Editing an antibody Fv against a Nostocaceae low-complexity protein

Target sequence: MPLDYSGQNLRGRSFKGQNLTDANFSKADIRGANFTNAILKDADFTGAKAGLQKRWVIGLFLATLILSLHLIS

Starting antibody: VH: EVKLVESGGGLVQPGGSLKLSCATSGFTFSKHLMYWVRQNSEKRLEWVAFINKHGTSSFYADIVKGRFTISRDNAKNTLYLQMSRLKSEDTAMYYCTRVPPATIETEIFGAPMEDWGQGTLVTVSA VL: DIQMTQTTSSLSASLGDRVTISCRASQDIENDLNWYQQKPDGTVKLLIFYASRLHSGVPSRFSGSGSGTDYSLTISNLEQEDIATYFCQQDDGVETTFGGGTKLEIL

The predicted pose of the binder on its target:
């Protein structure tokens, strides 16, 4: 059963090292959240707000790219 | 060309039901979170409901909870709004809108309602 | 709930003018502020997102500014096609709210 965080205020929360496969983060506020070493395969970030943290943006870029490739195929 | 075409509006008595449709084309529907937004006679815009790209999570404005159901059929590229127990306050032009897919840009700068349909009018009157 | 206030409900200006439309939020919204144009026929288009970023295809005479609770849309060199109602929108999380709109008429 995939985790559903959609629409939640997750500012500053730690998901470090968690398996978030298929997790739903749509419309969630994830500014300052920590996804270090999290597994984000097929996680949905549509409409989520992440902000301008460089490390964080790089992590979300990889998750977003994986999701985009999956939806295209 | 992105197209969003709402239909199913009309005149209905209080307590009645209507089902709105939004037929889409020109983009990959299943990649987009979708909204219904309405505009009342005073021209105020209010969000009504939204649904994630898979159709597995939906959210409603408090004033419509329990009366309206948003749904989507990704095979038919169509968004729906089932409205029940309609009230005079539900009289409005109903728009469907699309939100862009997640990218680094949307994660930093937001995901606005980038395209809107033309609207379908719902009138609830005795 | 965040409330969005556009205190000016209608505004008249001449072709070629520069106008500024204001929007105030009831709390800091951290630039999560969009602007939409609604033409008289009801057609709605996105103009500005994240307070100041121009949506693709929108003429450069439109610009957005502001921070915190106070935001503005500026239209330079008004053209006839700019006759419309302009709405701000706060979009932070599940609850999204629109301002009441500012109707722009050209004299």
């Amino acid at each position: 059963m995939p985790l559903d965080y959609s629409g939640q205020n997750l500012r500053g929360r730690s998901f470090k090292g968690q398996n978030l496969t298929d997790a739903n983060f749509s419309k969630a506020d994830i500014r300052g959240a920590n996804f270090t070493n999290a597994i984000l395969k097929d996680a949905d970030f549509t409409g989520a707000k992440a902000g301008l943290q460089k490390r964080w943006v790089i992590g979300l870029f990889l998750a977003t790219l994986i999701l985009s490739l999956h939806l295209i195929s | 060309e992105v197209k969003l075409v709402e239909s199913g509006g009309g005149l209905v008595q209080p307590g009645g039901s209507l089902k709105l449709s939004c037929a889409t084309s020109g983009f990959t529907f299943s990649k987009h979170l979708m909204y219904w937004v309405r505009q009342n006679s005073e021209k105020r815009l209010e969000w009504v409901a939204f649904i994630n790209k898979h159709g597995t999570s939906s959210f409603y404005a408090d004033i419509v909870k329990g009366r309206f159901t948003i749904s989507r059929d990704n095979a038919k590229n169509t968004l729906y709004l089932q409205m029940s127990r309609l009230k005079s306050e539900d009289t409005a032009m109903y728009y469907c809108t699309r939100v862009p897919p997640a990218t680094i840009e949307t994660e930093i700068f937001g995901a606005p309602m980038e395209d809107w349909g033309q609207g379908t009018l719902v009138t609830v009157s005795a | 709930d965040i409330q969005m206030t556009q205190t000016t409900s209608s505004l008249s200006a001449s072709l070629g003018d520069r106008v500024t439309i204001s929007c105030r939020a009831s709390q800091d919204i951290e630039n999560d502020l969009n602007w939409y144009q609604q033409k008289p026929d009801g057609t709605v288009k996105l103009l500005i997102f994240y307070a100041s970023r121009l949506h693709s295809g929108v003429p450069s005479r439109f610009s957005g500014s502001g921070s915190g609770t106070d935001y503005s849309l500026t239209i330079s060199n008004l053209e006839q096609e700019d006759i419309a109602t302009y709405f701000c929108q706060q979009d932070d999380g599940v609850e999204t709210t629109f301002g009441g709109g500012t109707k722009l008429e050209i004299l």

The site is mostly loops. The heavy chain (HC) meets the target's Asp4, Ser6, Asn24, Lys27 and the stretch from Asp44 onward, while light-chain (LC) carboxylates pair with its Arg11, Lys27, Arg31 and Lys49. Antibody residues carry HC or LC and are numbered sequentially along each chain; unlabelled residues are the target's. All structures here are models, and every effect on binding is computed from them rather than measured.

1. HC K53G removes a CDR-H2 side chain that packs against Asp44. Predicted binding is reduced, and the mutant has no reliable docking position. Losing a lysine beside an acid may matter, as may the flexibility glycine adds.

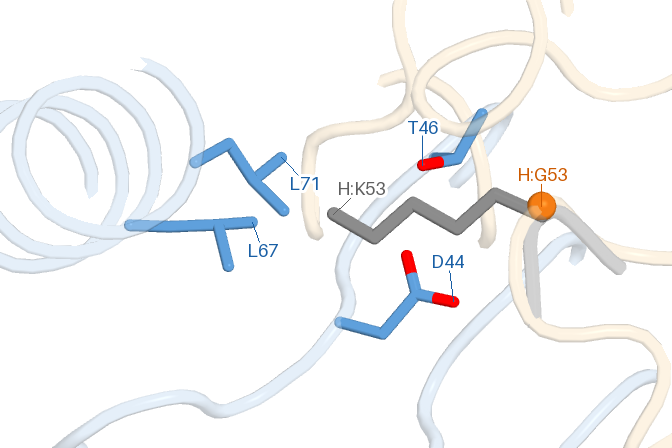
HC K53G on the baseline pose near Asp44 and Thr46, with old side chains gray, new ones orange and target residues blue. Dashes in these pictures mark polar contacts in a single prediction; the text goes by what most predictions agree on, which may be fewer bonds.

2. HC L33N, A102S and G110D come with LC D32W. HC Leu33 rests on Lys27 and Thr46, HC Ala102 on Phe45, and LC Asp32 pairs with Arg31 and Lys49; HC Gly110 has no stable partner. Predicted binding is reduced, with the pose uncertain. Making nonpolar contacts polar and removing salt bridges could both cost something.

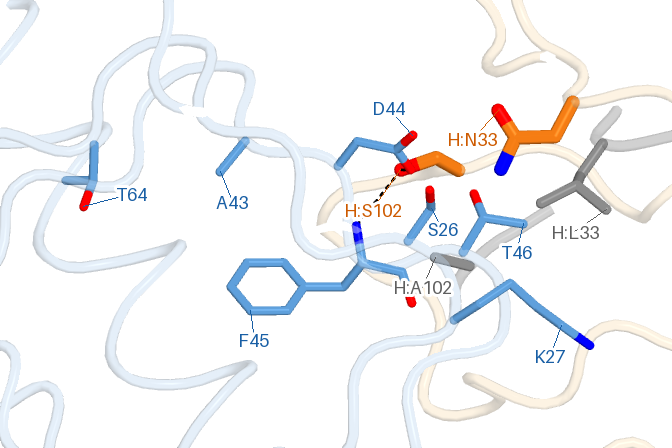
HC A102S and L33N near Lys27, Phe45 and Thr46.

3. HC L33T, K53Q, S57N and A102Y alter the packing on Lys27, Thr46, Asp44 and Phe45, plus HC Ser57's hydrogen bonds to Asp4 and Asn24. The result is reduced predicted binding and no dependable pose. Tyrosine may be too large for the alanine's place, though no edit is isolated.

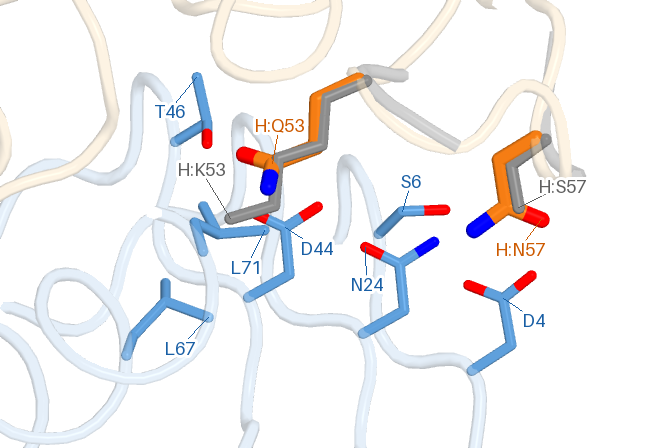
HC S57N and K53Q on the baseline pose, near Asp4, Asn24 and Asp44.

4. HC N52E, K53N, H54Y and F59T rework CDR-H2. HC Asn52 grazes Asn24, Ser26 and Asp44, HC Lys53 and His54 touch Asp44, the latter lightly, and HC Phe59 lies on Ser6. Predicted binding is reduced and the docking unresolved. Adding an acid and removing a base near Asp44 is plausibly unfavorable.

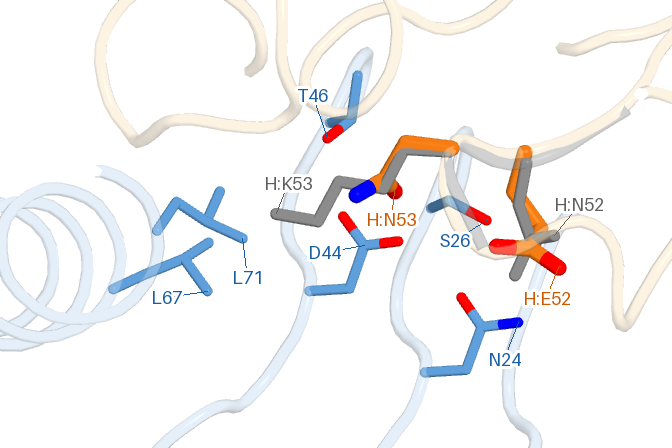
HC N52E and K53N on the baseline pose, near Asn24, Ser26 and Asp44.

5. HC A111L and LC G93S enlarge residues that just brush Gly47 and Lys27, respectively. Predicted binding is reduced, without a trustworthy pose. There may be little room for leucine so close to the target.

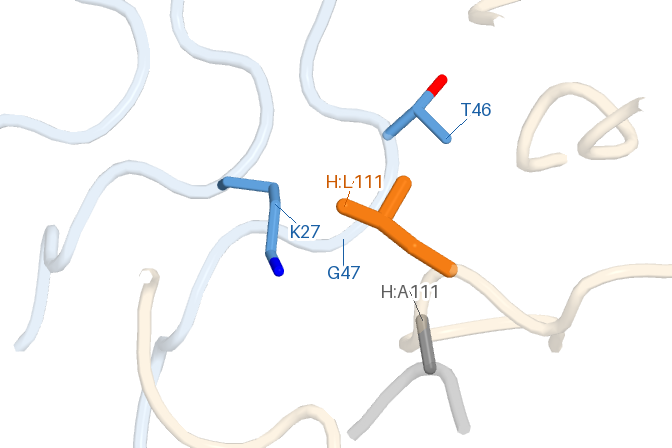
HC A111L near Lys27, Thr46 and Gly47.

6. HC S57R joins LC E30I, D32L and G93T. HC Ser57 bonds to Asp4 and Asn24, the LC acids pair with Arg11, Arg31 and Lys49, and LC Gly93 skims Lys27. Predicted binding is reduced, and no convincing complex emerges. Hydrophobic replacements would leave that basic patch with fewer counter-charges.

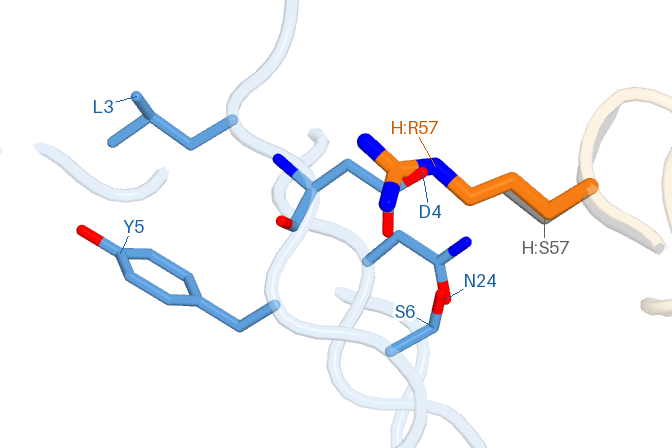
HC S57R on the baseline pose, near Asp4, Ser6 and Asn24.

7. HC Y35F and S57L remove hydroxyls from residues bonded to Lys27 and to Asp4 and Asn24. Alongside, LC E30D shortens a partner of Arg11 and Arg31, and LC D92A removes an acid paired with Arg31 but close to Asp29. This mutant shows reduced predicted binding and cannot be placed reliably. Lost polar bonds probably outweigh any relief of repulsion.

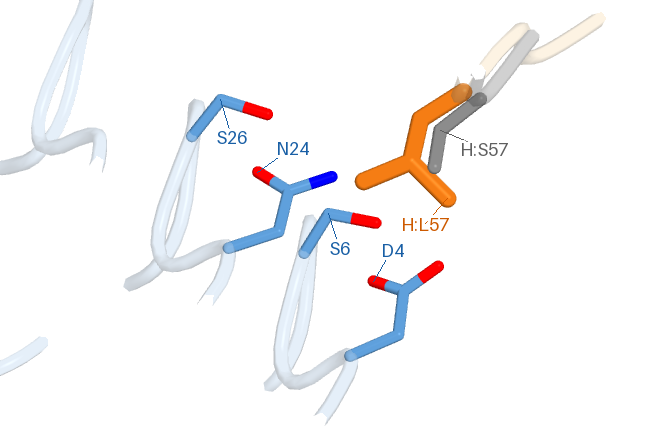
HC S57L on the baseline pose, near Asp4 and Asn24.

8. HC F59L, A102V, I104E and I108L change, in order, residues touching Ser6, Phe45, Phe61 (faintly), and Gly51 with Leu52. Predicted binding is reduced, with the placement in doubt. A charge at HC 104 may suit its nonpolar surroundings poorly, but the shape changes could matter too.

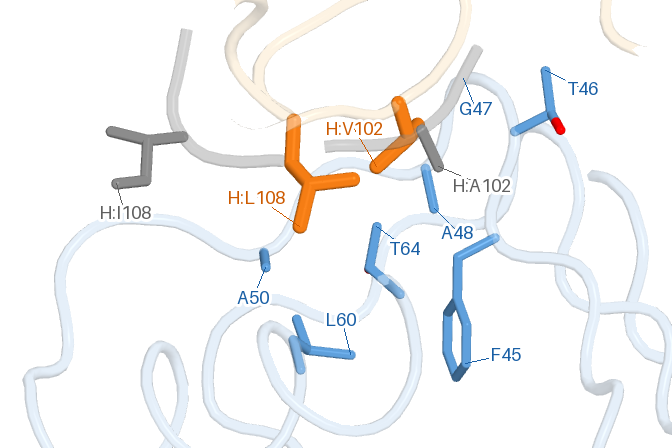
HC I108L and A102V on the baseline pose, near Phe45, Ala50 and Leu60.

9. HC F109Q replaces a CDR-H3 ring that makes no lasting target contact. Predicted binding is greatly improved, and this becomes the baseline. The glutamine has no lasting contact either, but the pose shifts: HC Asn52 packs on Asn24, and HC Lys53 and His54 bond with Asp22, while the LC Asp32–Lys49 bridge and LC Val94–Gly7 contact go. The effect seems indirect, perhaps through the loop's conformation.

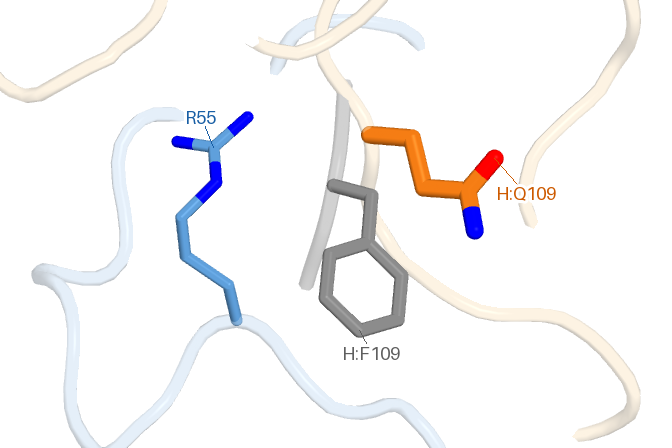
HC F109Q near Arg55, with the old antibody laid onto the new pose.

10. HC F50W, N52S and T106H come with LC D92E. HC Phe50 packs on Lys27, HC Asn52 now bonds to Asp4 and Ser6 while touching Asn24, HC Thr106 grazes Val57, and LC Asp92 pairs with Lys49. Predicted binding is reduced. HC Trp50 and LC Glu92 keep those partners, but HC Ser52 only skims Asn24 and Ser26, HC His106 finds no partner, and HC Ile108 leaves Phe45 and Ala48. New LC Glu30 salt bridges apparently cannot compensate.

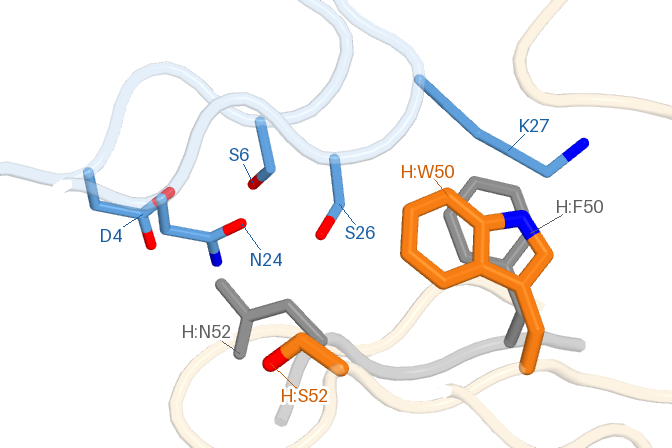
HC N52S and F50W near Asp4, Ser6, Asn24 and Lys27.

11. HC H54K replaces a histidine that packs on Pro2 and hydrogen-bonds to Asp22. Predicted binding is sharply reduced, and the pose becomes unreliable. Although lysine seems a natural partner for aspartate, the compact ring probably fits here better than a long, flexible chain.

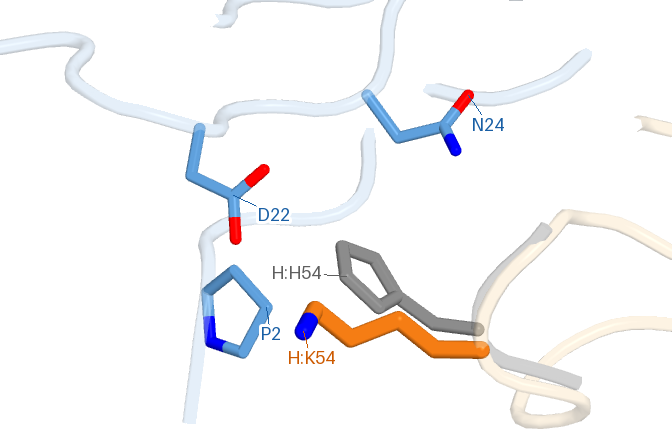
HC H54K on the baseline pose, near Pro2, Asp22 and Asn24.

12. HC N52G and S57V remove hydrogen bonds to Asp4 and, for the asparagine, Ser6; HC P101K and A111K replace residues lightly touching the Thr46 area. Predicted binding is greatly reduced, with no credible docking. Besides the lost bonds, new lysines near Lys27 could bring crowding and repulsion.

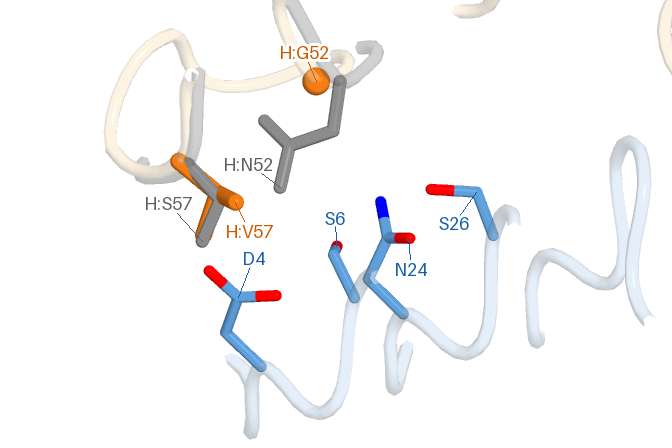
HC N52G and S57V on the baseline pose, near Asp4, Ser6 and Asn24.

13. HC Y35N, N52L, I108K and G110P affect, respectively, a bond to Lys27, bonds to Asp4 and Ser6, packing on Phe45, Ala48 and Val57, and a backbone bond to Gly47. Predicted binding is heavily reduced and the pose indeterminate. Among several suspects, proline lacks a backbone NH and may distort CDR-H3.

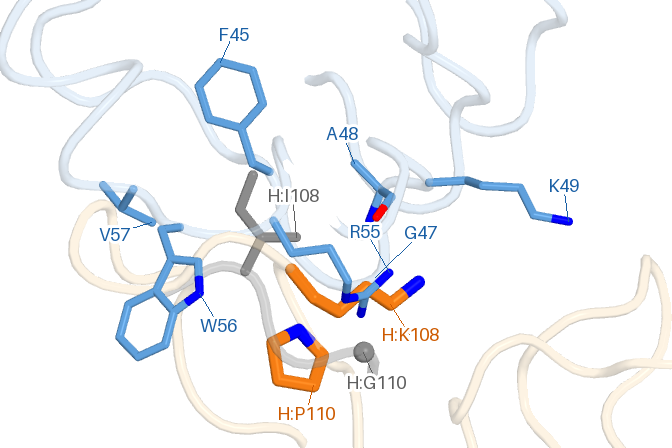
HC I108K and G110P on the baseline pose, near Phe45, Gly47 and Val57.

14. HC A111S adds a hydroxyl to a residue grazing Lys27, Thr46 and Gly47. Predicted binding is essentially unchanged, so the baseline stays. The serine hydrogen-bonds to Lys27, but the CDR-H2 bonds to Asp22 and HC Ala102's packing on Phase-neighbouring Phe45 disappear, perhaps cancelling the gain.

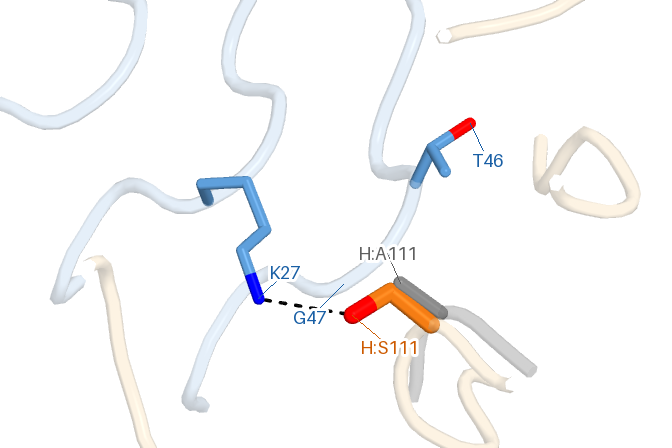
HC A111S near Lys27, Thr46 and Gly47.

15. HC N52I, I104V and I108E accompany LC G93S. HC Asn52 bonds to Asp4 and Ser6, HC Ile104 lies on Leu40 and Phe61, HC Ile108 on Phe45, Ala48 and Val57, and LC Gly93 makes a backbone bond to Lys27. Predicted binding is improved, and all four edits carry forward. HC Ile52 packs on Ser6 and Asn24, HC Val104 on Leu40 and Phe45, and HC Glu108 hydrogen-bonds to the Ala50 and Gly51 backbone; LC Ser93 only brushes Lys27. LC salt bridges to Arg31 and Lys49 return as the Asp22 bonds go. A carboxylate suits exposed backbone NH groups, but the credit cannot be divided.

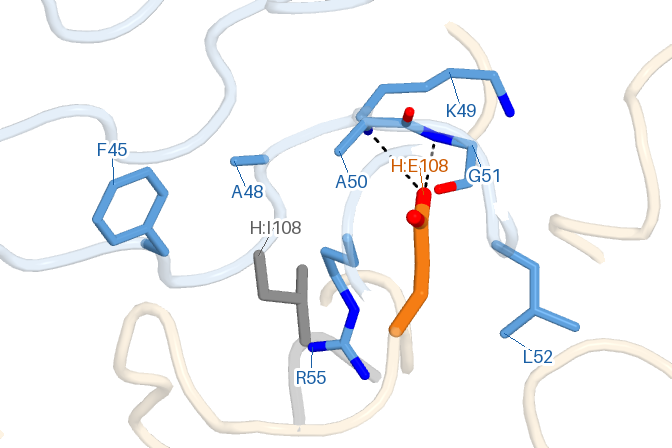
HC I108E near Ala50, Gly51 and Arg55.

16. LC R53F changes a CDR-L2 residue with no persistent target contact. Predicted binding is reduced. The phenylalanine also finds no partner, while HC Glu108 loses Ala50 and HC Val99 loses Thr46, despite small gains elsewhere. The contacts do not explain how the effect spreads.

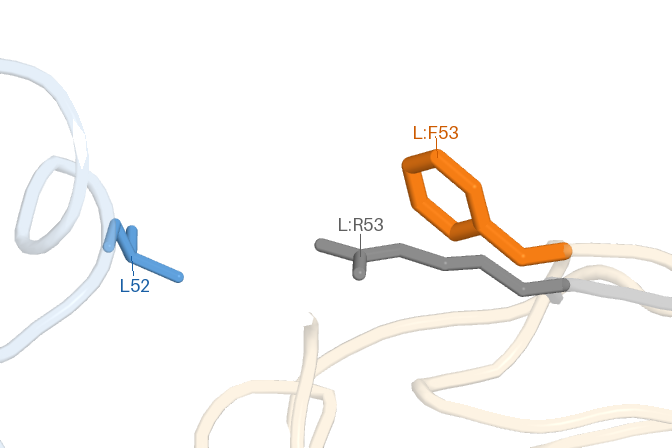
LC R53F near Leu52.

17. HC V104W enlarges the residue on Leu40 and Phe45, and LC V94E changes one skimming Gly7 and Lys27. With improved predicted binding, this becomes the baseline. The tryptophan packs against Ile30, Phe35, Leu40, Phe45 and Lys54, and makes a backbone hydrogen bond with Lys54; LC Glu94 has no regular partner. Fuller coverage of this hydrophobic patch is the likelier cause, though the edits are not tested apart.

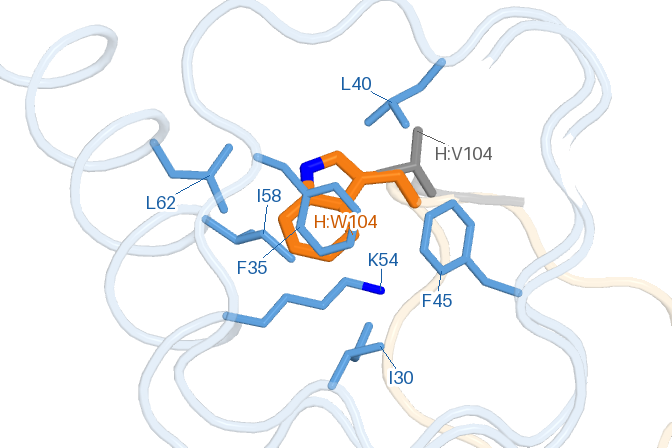
HC V104W among Ile30, Phe35, Leu40, Phe45 and Lys54.

18. HC H54K and W104P replace the ring on Pro2 and the indole on that hydrophobic patch. Predicted binding is reduced. The lysine hardly reaches Pro2, and the proline retains only Leu40 and Phe45. Lost packing probably contributes, but H54K alone was harmful in mutant 11, so proline need not bear all the blame.

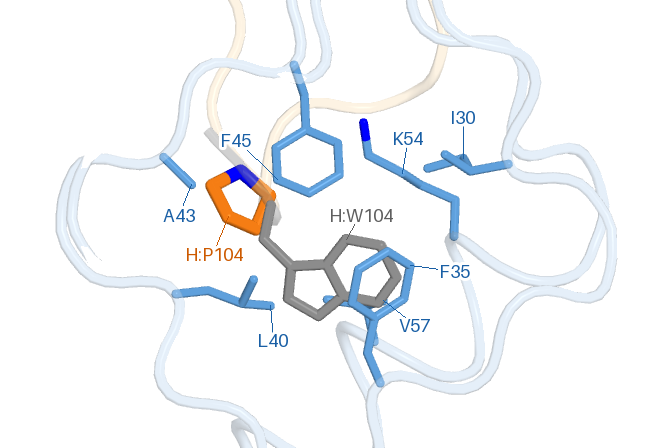
HC W104P near Ile30, Phe35, Leu40, Phe45 and Lys54.

Mutant 17 is the best design, carrying HC N52I, I104W, I108E and F109Q with LC G93S and V94E. Its modelled interface is confident, and predicted binding is greatly improved over the start.

Final antibody: VH: EVKLVESGGGLVQPGGSLKLSCATSGFTFSKHLMYWVRQNSEKRLEWVAFIIKHGTSSFYADIVKGRFTISRDNAKNTLYLQMSRLKSEDTAMYYCTRVPPATWETEEQGAPMEDWGQGTLVTVSA VL: DIQMTQTTSSLSASLGDRVTISCRASQDIENDLNWYQQKPDGTVKLLIFYASRLHSGVPSRFSGSGSGTDYSLTISNLEQEDIATYFCQQDDSEETTFGGGTKLEIL

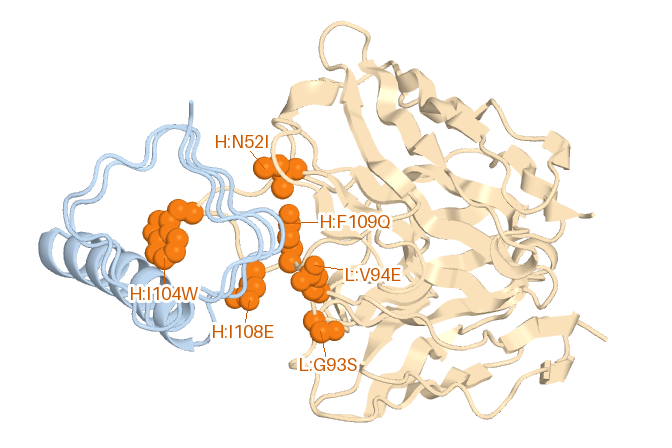
The final complex, with the target pale blue, the antibody pale orange and side chains differing from the start as orange spheres.

For this target, the predictions favor a large aromatic at HC 104 covering Ile30, Phe35, Leu40 and Phe45, a carboxylate at HC 108 for the Ala50–Gly51 backbone, and glutamine over phenylalanine at HC 109, the only gain traced to a single edit. They favor keeping Lys27 engaged by HC Tyr35, HC Phe50 and LC Asp91, with LC Glu30 opposite Arg31. In CDR-H2, the best model has HC Ile52 on Ser6 and Asn24, HC Lys53 on Asp44, HC His54 on Pro2, and HC Thr56 and Ser57 bonding to Asp4. The predictions argue against glycine at HC 53, lysine at HC 54 and phenylalanine at LC 53. More tentatively, since these edits came in groups, they disfavor bulk at HC 102 and 111, proline at HC 104 or 110, and stripping the LC acids.